# Designing a nanobody against a Sulfobacillus sterol carrier protein

This site on the Sulfobacillus sterol carrier protein mixes oily side chains with charged ones, mostly on helices. A binder must cover the nonpolar surface without leaving nearby aspartates and arginines stripped of water and short of partners. All structures and binding outcomes here are computed predictions, not measurements.

Target sequence: MNLEDILSRFVDQCNNNQRLQEMNRDWTRRIQLVADDAPVRYWIRSEAGQLTAGRGELDGVDLEVRAPLAILEGVFSGAMSPTEPYNAGDLMVRGHQDDVMRLDIITLLIWGE

Starting nanobody: QVQLVESGGGMVQPGGSLRLSCAASGFTFSEYWMSWVRRAPGKGPEWVSYISSDGGLTIYADSVKGRFTISRDNAKNTLYLQMNSLKPEDTALYYCARAEGRLLGITYYWGQGTQVTVSS

Backbone model:
Amino acid sequence: MNLEDILSRFVDQCNNNQRLQEMNRDWTRRIQLVADDAPVRYWIRSEAGQLTAGRGELDGVDLEVRAPLAILEGVFSGAMSPTEPYNAGDLMVRGHQDDVMRLDIITLLIWGE
Amino acid sequence: QVQLVESGGGMVQPGGSLRLSCAASGFTFSEYWMSWVRRAPGKGPEWVSYISSDGGLTIYADSVKGRFTISRDNAKNTLYLQMNSLKPEDTALYYCARAEGRLLGITYYWGQGTQVTVSS
């Protein structure tokens, strides 16, 4: 399963969660995912309580998540806790503190971190 | 230096209510999400509730939803937890926590806690 398929499942999981839909209703954001070890980029968009995902670059990025492709795949599939890669410096997140915190809450509510 | 001082705990009967307060200092309170985290006897920390920096978004653990209300007063640098319909399972040391997201592991700075005991 490639990252594009993984992200599609991730956003579907979020979009089927009423709590997340309510939480994100007024949260309009563009999230760039950057694979450090491959020439590919992916994105997640939040708009009107719905998430979408795709391949490519975004303009006006609010949040950036950078990691090796395997770590992005593991984290967004829920198969890997991102704590160890984050502490090791292999996973980095940049953006406004409130937005980073909201992304953490989203993953908490999906997978119970 | 970040300081969080909880108060308002105590012993109550099942069905009772308590209001917890947390006085914050040493940081710009209005810029941070805040949380209540509890630690029941013999258990690890369990998040209870989160509130966004401006107070516009509140989130509750399923076990407390509908019974607890988190709120904040940014002018007074104070976080609150209104606890209604308390159950023995709510017995725990309750911590006020500053939450900082790291894409996975919300990092907490928390105080000493205030004890809530719910028993007959």
């Amino acid at each position: 399963m490639n990252l594009e398929d993984i992200l599609s499942r991730f956003v579907d999981q979020c979009n089927n969660n009423q709590r997340l839909q309510e939480m994100n209703r007024d949260w309009t954001r563009r999230i760039q995912l950057v694979a450090d070890d491959a020439p590919v980029r992916y994105w997640i968009r939040s708009e009107a309580g719905q998430l979408t995902a795709g391949r490519g670059e975004l303009d006006g990025v609010d949040l950036e998540v950078r990691a090796p492709l395997a770590i992005l795949e593991g984290v967004f599939s829920g198969a890997m806790s991102p704590t160890e890669p984050y502490n090791a410096g292999d996973l980095m997140v940049r953006g406004h503190q409130d937005d980073v915190m909201r992304l953490d809450i989203i993953t908490l509510l999906i997978w119970g971190e | 230096q970040v300081q969080l001082v909880e108060s308002g705990g105590g012993m109550v009967q099942p069905g009772g209510s308590l209001r917890l307060s947390c006085a914050a200092s040493g940081f710009t309170f209005s810029e941070y999400w805040m949380s209540w985290v509890r630690r029941a006897p013999g258990k690890g920390p369990e998040w209870v509730s989160y509130i966004s920096s401006d107070g516009g978004l509140t989130i509750y653990a399923d076990s407390v939803k509908g019974r607890f209300t988190i709120s904040r007063d940014n002018a007074k640098n104070t976080l609150y937890l209104q606890m209604n319909s308390l159950k023995p399972e709510d017995t725990a040391l309750y911590y006020c926590a500053r939450a900082e997201g790291r894409l996975l592991g919300i990092t907490y700075y928390w105080g000493q806690g205030t004890q809530v005991t719910v028993s007959s």

Numbering runs sequentially along each chain, not by an antibody scheme. Initially, binder Trp33, Trp47 and Tyr50 cover the target helix spanning Asp98 to Leu109, while the third binding loop, CDR3, offers backbone hydrogen bonds to target Asp104. Each mutant is built from, and compared with, the best design so far.

Mutant 1. The binder substitutions are serine 53 to threonine, alanine 99 to asparagine, arginine 102 to leucine and leucine 104 to phenylalanine. The predicted hold on the target is far looser. Originally, Ser53 in CDR2 hydrogen-bonds to target Asp98, and the three CDR3 residues touch target Met101, Tyr86 and Pro82, respectively. The mutant cannot be placed reliably, so its contacts explain nothing.

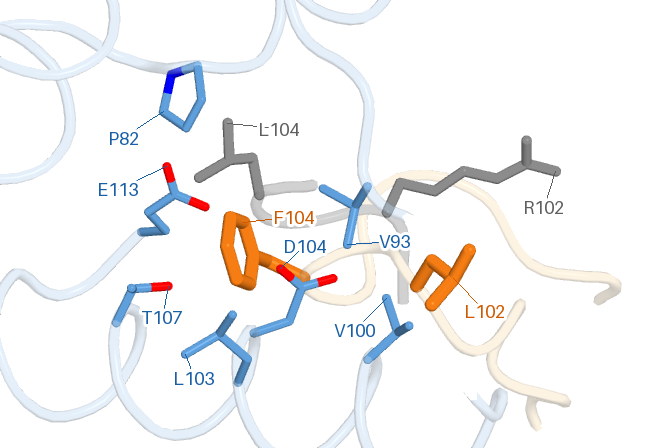
Leucine 104 to phenylalanine and arginine 102 to leucine are overlaid on the earlier pose, with old side chains gray, new ones orange and target residues, including Pro82 and Asp104, blue. Here and below, any dashes link polar atoms that lie close in one sampled model; the text goes by what most predictions agree on, which may be fewer bonds.

Mutant 2. In this model, tryptophan 33 to methionine with glycine 101 to lysine appears to leave the nanobody much worse at binding. Trp33, in CDR1, hydrogen-bonds to target Asp98 and rests against target Met101, Arg102 and Ile105; binder Gly101 only grazes that helix. No trustworthy pose emerges, but both losing the broad ring and crowding CDR3 are plausible causes.

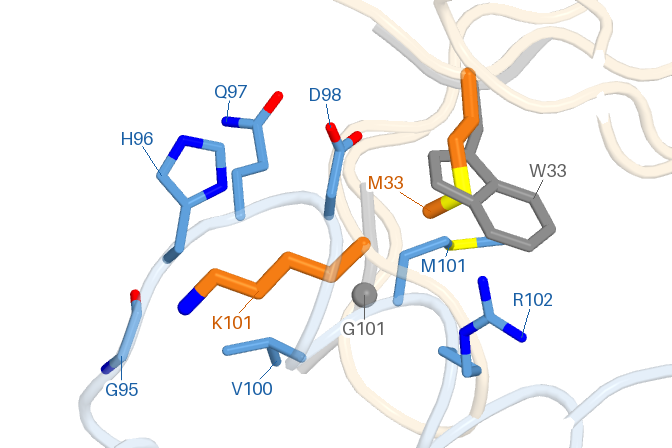
Tryptophan 33 to methionine and glycine 101 to lysine are overlaid on the earlier pose near target Asp98 and Met101.

Mutant 3. The computed outcome for leucine 104 to phenylalanine with isoleucine 106 to glycine is a loss in binding. Leu104 meets target Pro82 and Asp104, and Ile106 meets target Met101 and Asp104, whereas neither replacement keeps a lasting contact. Glycine's flexibility may loosen the loop, though the two effects cannot be separated.

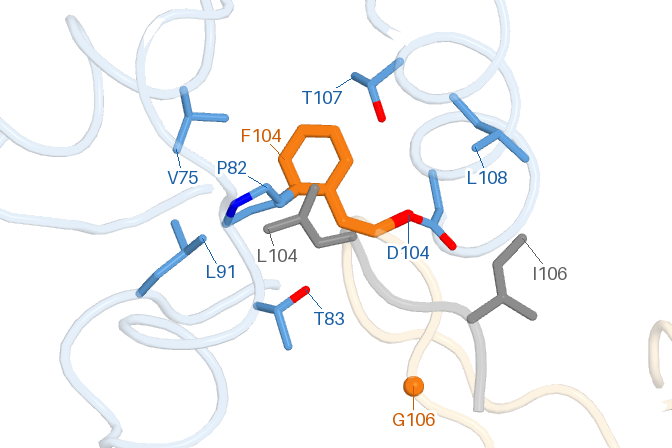
Leucine 104 to phenylalanine and isoleucine 106 to glycine appear with target Pro82 and Asp104.

Mutant 4. After tyrosine 50 to isoleucine, alanine 99 to arginine, leucine 103 to valine and isoleucine 106 to leucine, predicted binding is reduced. Framework position 50 keeps only target Ile105, Val103 keeps only target Val93, and Leu106 moves to target Leu108 and Glu113. Arg99 gains a salt bridge to target Asp104, apparently too little to repay the lost packing and backbone hydrogen bonds.

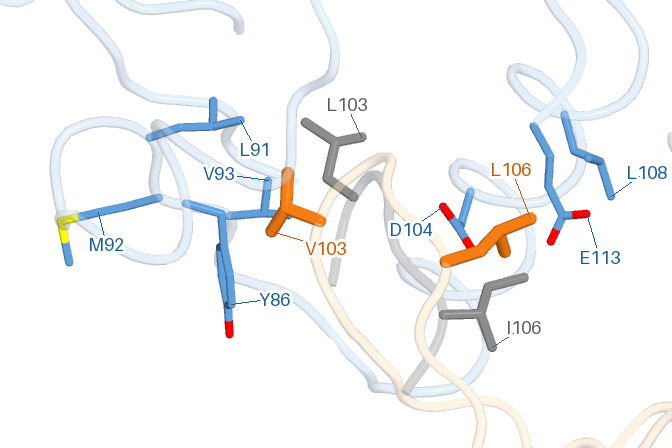
Leucine 103 to valine and isoleucine 106 to leucine appear with target Val93, Leu108 and Glu113.

Mutant 5. The change is arginine 102 to leucine with isoleucine 106 to tryptophan. The modelled hold is far looser. The original pair touches target Tyr86, Met101 and Asp104. Tryptophan may be too bulky here, but without a dependable pose that remains a guess.

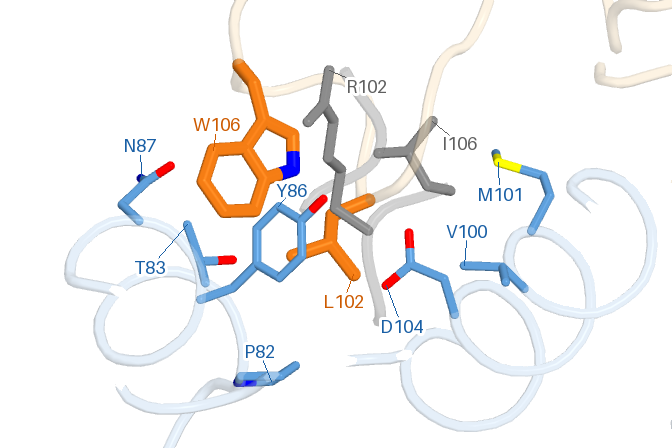
Arginine 102 to leucine and isoleucine 106 to tryptophan appear with target Tyr86 and Met101.

Mutant 6. Tyrosine 32 to serine, tryptophan 33 to tyrosine, arginine 102 to phenylalanine and isoleucine 106 to arginine together appear to make modelled binding much worse. Binder Tyr32 has no stable contact to lose, but Trp33 and Ile106 both cover target Met101. Disturbing that cover could be costly, although the new arrangement is too uncertain to read.

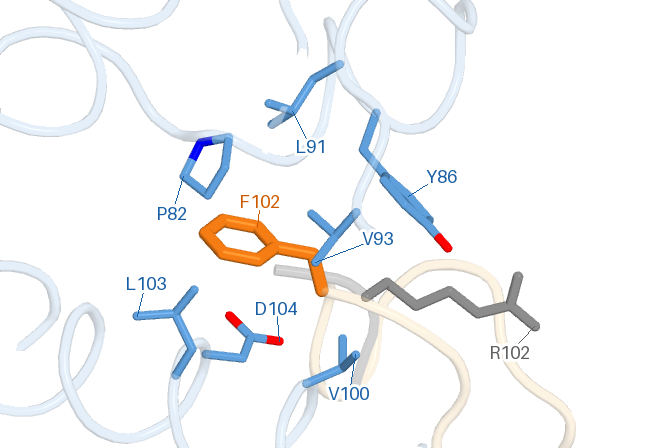
Arginine 102 to phenylalanine appears with target Tyr86 and Asp104.

Mutant 7. The predicted result of serine 53 to lysine with isoleucine 106 to valine is a large loss. Lysine removes the hydroxyl that bonds to target Asp98, and valine shortens the side chain lying against target Met101. Opposite charges pair only if geometry allows, and no credible pose shows whether it does here.

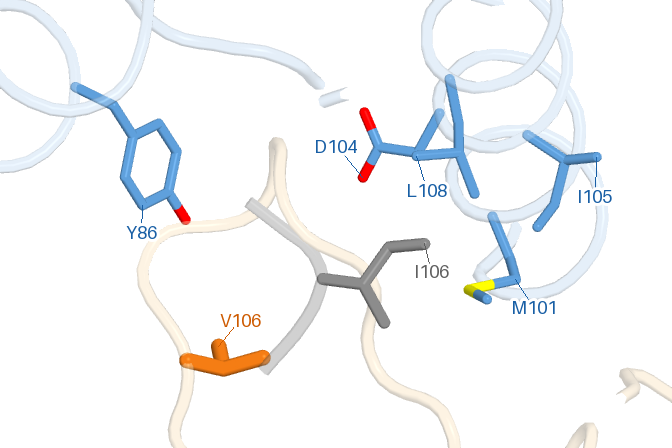
Isoleucine 106 to valine is overlaid on the earlier pose near target Met101 and Asp104.

Mutant 8. After tyrosine 50 to asparagine and glycine 101 to leucine, computed binding is sharply reduced. Small, polar asparagine probably cannot replace a ring spanning target Met101, Ile105 and Leu108, and leucine may crowd the loop. The placement is again uncertain, and the starting nanobody remains the best design so far.

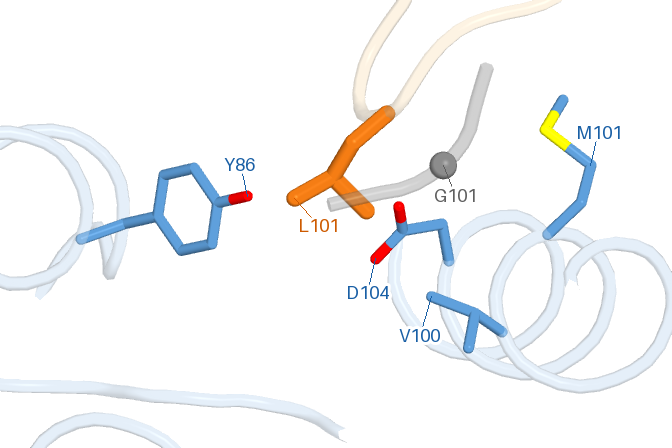
Glycine 101 to leucine is overlaid on the earlier pose near target Val100, Met101 and Asp104.

Mutant 9. The change is arginine 102 to valine with leucine 104 to phenylalanine. The predicted hold is tighter. Val102 preserves the contact with target Tyr86, and both positions keep their backbone bonds to target Asp104. Phe104 trades target Pro82 for a largely hydrophobic pocket of target Phe10, Val75, Phe76, Leu103, Thr107 and Trp111. Burying the ring is a plausible explanation, but neither substitution is tested alone, and mutant 3 suggests that reaching the pocket depends on the surrounding loop. Both carry forward.

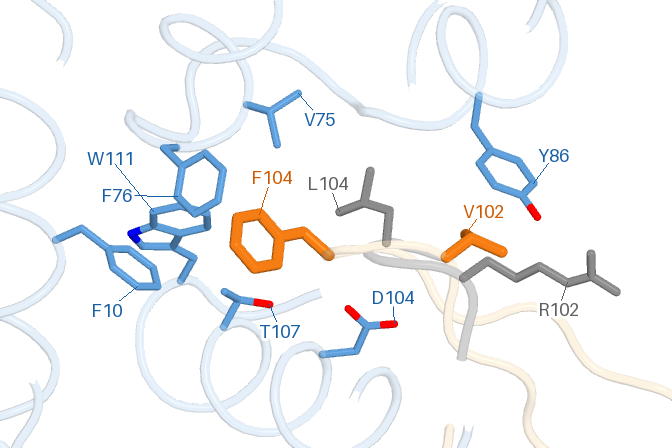
Leucine 104 to phenylalanine and arginine 102 to valine appear with target Phe10, Phe76, Tyr86 and Trp111.

Mutant 10. In this model, isoleucine 106 to proline appears to leave binding worse. Proline retains target Met101 but loses target Asp104. Binder Phe104 also slips from target Phe10 and Phe76, and binder Gly101 loses a backbone bond to target Gln97, suggesting that proline's constrained backbone distorts the loop.

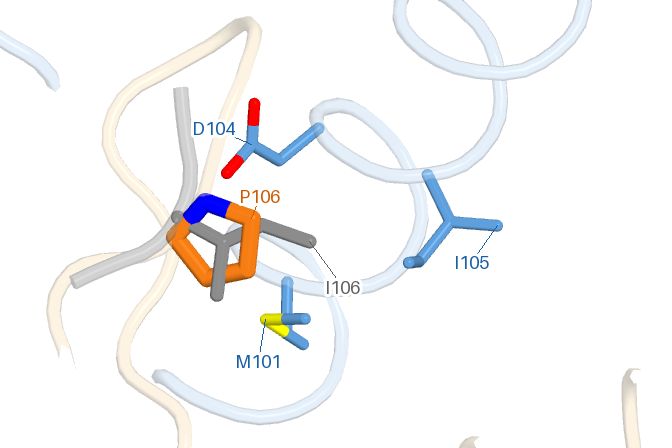
Isoleucine 106 to proline appears with target Met101, Asp104 and Ile105.

Mutant 11. The computed outcome for phenylalanine 104 to tyrosine is a loss. The ring keeps target Thr107 and Trp111 but leaves target Phe10, Val75, Phe76 and Leu103 for Ser81 and Pro82, hydrogen-bonding to the backbone of target Gly112. The oily pocket probably disfavors a hydroxyl, which must find its partner elsewhere.

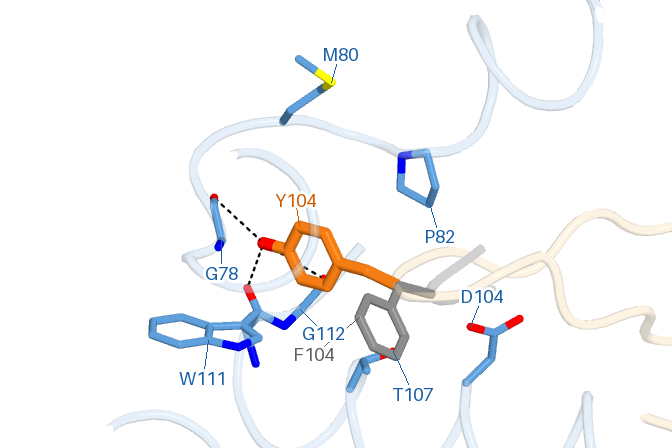
Phenylalanine 104 to tyrosine appears with target Pro82, Trp111 and Gly112.

Mutant 12. After glycine 105 to aspartate, predicted binding is improved. This CDR3 glycine only brushes target Pro82 and Asp104, whereas aspartate hydrogen-bonds to target Thr83, whose hydroxyl suits a carboxylate. That seems to outweigh the backbone bond lost between binder Leu103 and target Asp104. Asp105 is kept.

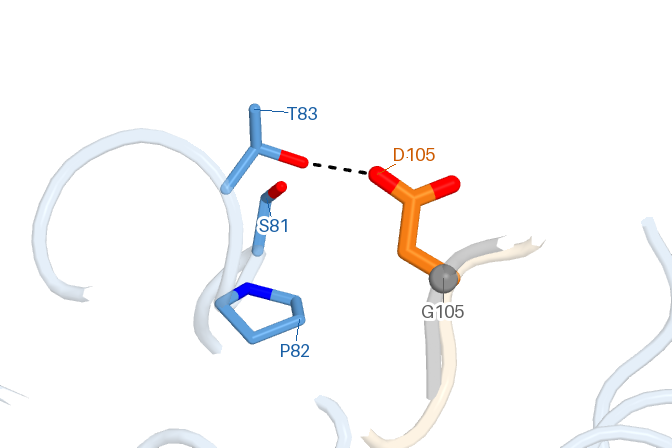
Glycine 105 to aspartate appears with target Ser81, Pro82 and Thr83.

Mutant 13. The change is binder threonine 107 to lysine. The modelled hold is neither appreciably tighter nor looser. Neither side chain at this CDR3 position consistently reaches the target, which likely explains the indifference. Threonine stays.

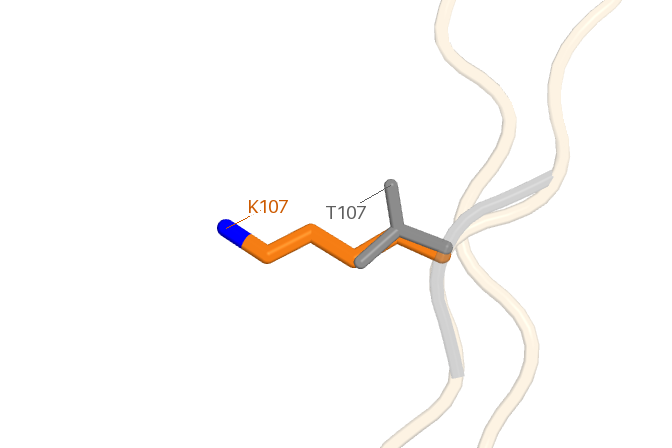
Threonine 107 to lysine appears with no target residue close enough to draw.

Mutant 14. In this model, glutamate 100 to aspartate appears to leave binding about the same. Both acids merely skim target Gln97 and Met101, so shortening this CDR3 side chain presumably changes little. Glutamate stays.

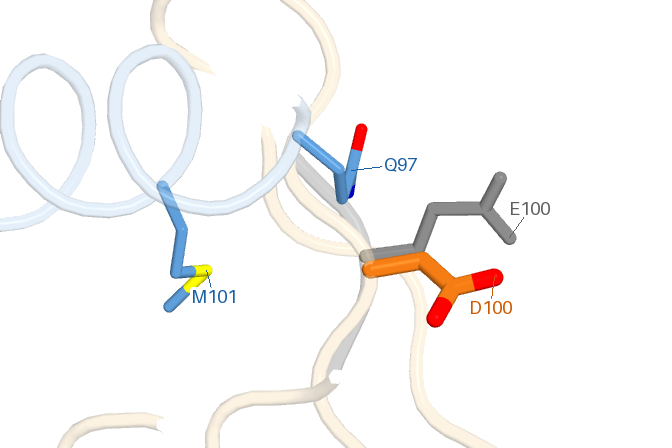
Glutamate 100 to aspartate appears with target Gln97 and Met101.

Mutant 15. The predicted outcome for leucine 57 to arginine is a large loss. Leu57, in CDR2, lies against target Met23 and Arg102. Arginine may spoil that packing and repel the target's positive charge, though no reliable pose confirms either idea.

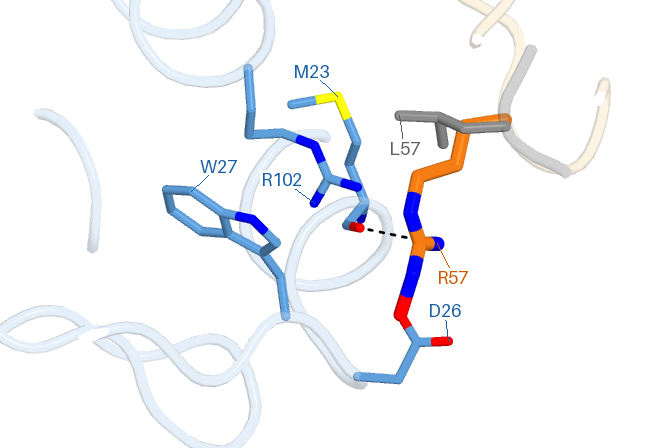
Leucine 57 to arginine appears with target Met23 and Arg102.

Mutant 16. After isoleucine 106 to asparagine, computed binding is greatly reduced. Asparagine loses touch with target Met101 and Asp104, and the nanobody shifts. Binder Leu103 regains its backbone bond to target Asp104, but framework Tyr50, Ile59 and Tyr60 lose target Leu108, Met23 and Arg19, respectively. Isoleucine's nonpolar bulk thus seems to help seat the whole binder.

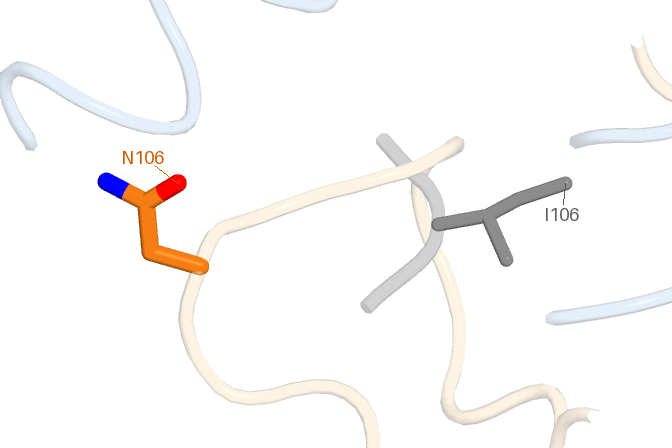
Isoleucine 106 to asparagine is shown with the old binder overlaid on the new pose and no target residue close enough to draw.

Mutant 17. The substitutions are alanine 99 to leucine, glutamate 100 to valine, valine 102 to leucine and threonine 107 to lysine. The predicted hold is tighter. Leu99 still touches target Met101, Leu102 keeps target Tyr86 and Asp104, binder Val100 stays marginal, and Lys107 finds no steady partner. Binder Trp33 loses its packing against target Asp98, so the contacts do not explain the gain. Extra nonpolar bulk may help, but no single substitution can take credit. All four are kept.

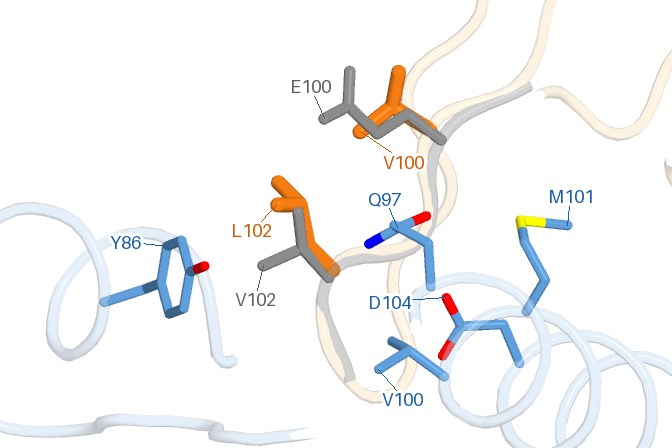
Valine 102 to leucine and glutamate 100 to valine appear with target Tyr86, Gln97 and Met101.

Mutant 17 is the best design overall and is predicted to bind far better than the start. Its substitutions all lie in CDR3: Leu99, Val100, Leu102, Phe104, Asp105 and Lys107.

Final nanobody: QVQLVESGGGMVQPGGSLRLSCAASGFTFSEYWMSWVRRAPGKGPEWVSYISSDGGLTIYADSVKGRFTISRDNAKNTLYLQMNSLKPEDTALYYCARLVGLLFDIKYYWGQGTQVTVSS

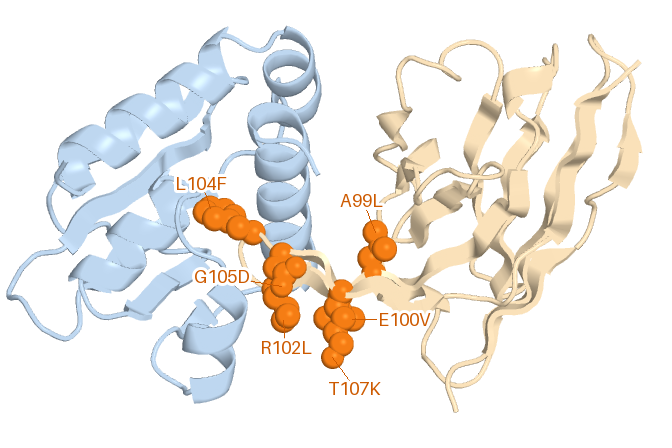
The final complex shows the target in pale blue and the binder in pale orange, with side chains that differ from the start as orange spheres.

The predictions favor a CDR3 that fits nonpolar side chains against the target while its backbone bonds to target Asp104. On the binder, that means phenylalanine at 104 for the hydrophobic pocket, leucine at 103 for target Val65 and Val93, isoleucine at 106 for target Met101, and valine or leucine at 102 for target Tyr86. Aspartate at 105 adds a polar partner for target Thr83, while binder positions 100 and 107 appear tolerant.

Elsewhere, the predictions favor keeping the binder's aromatic Trp33, Trp47 and Tyr50 along the helix, its small Ser53 beside target Asp98, and its Leu57 against target Met23, although only Leu57 is tested alone and Trp47 is never varied. They disfavor a ring hydroxyl at binder position 104, proline or asparagine at 106, and arginine at 57.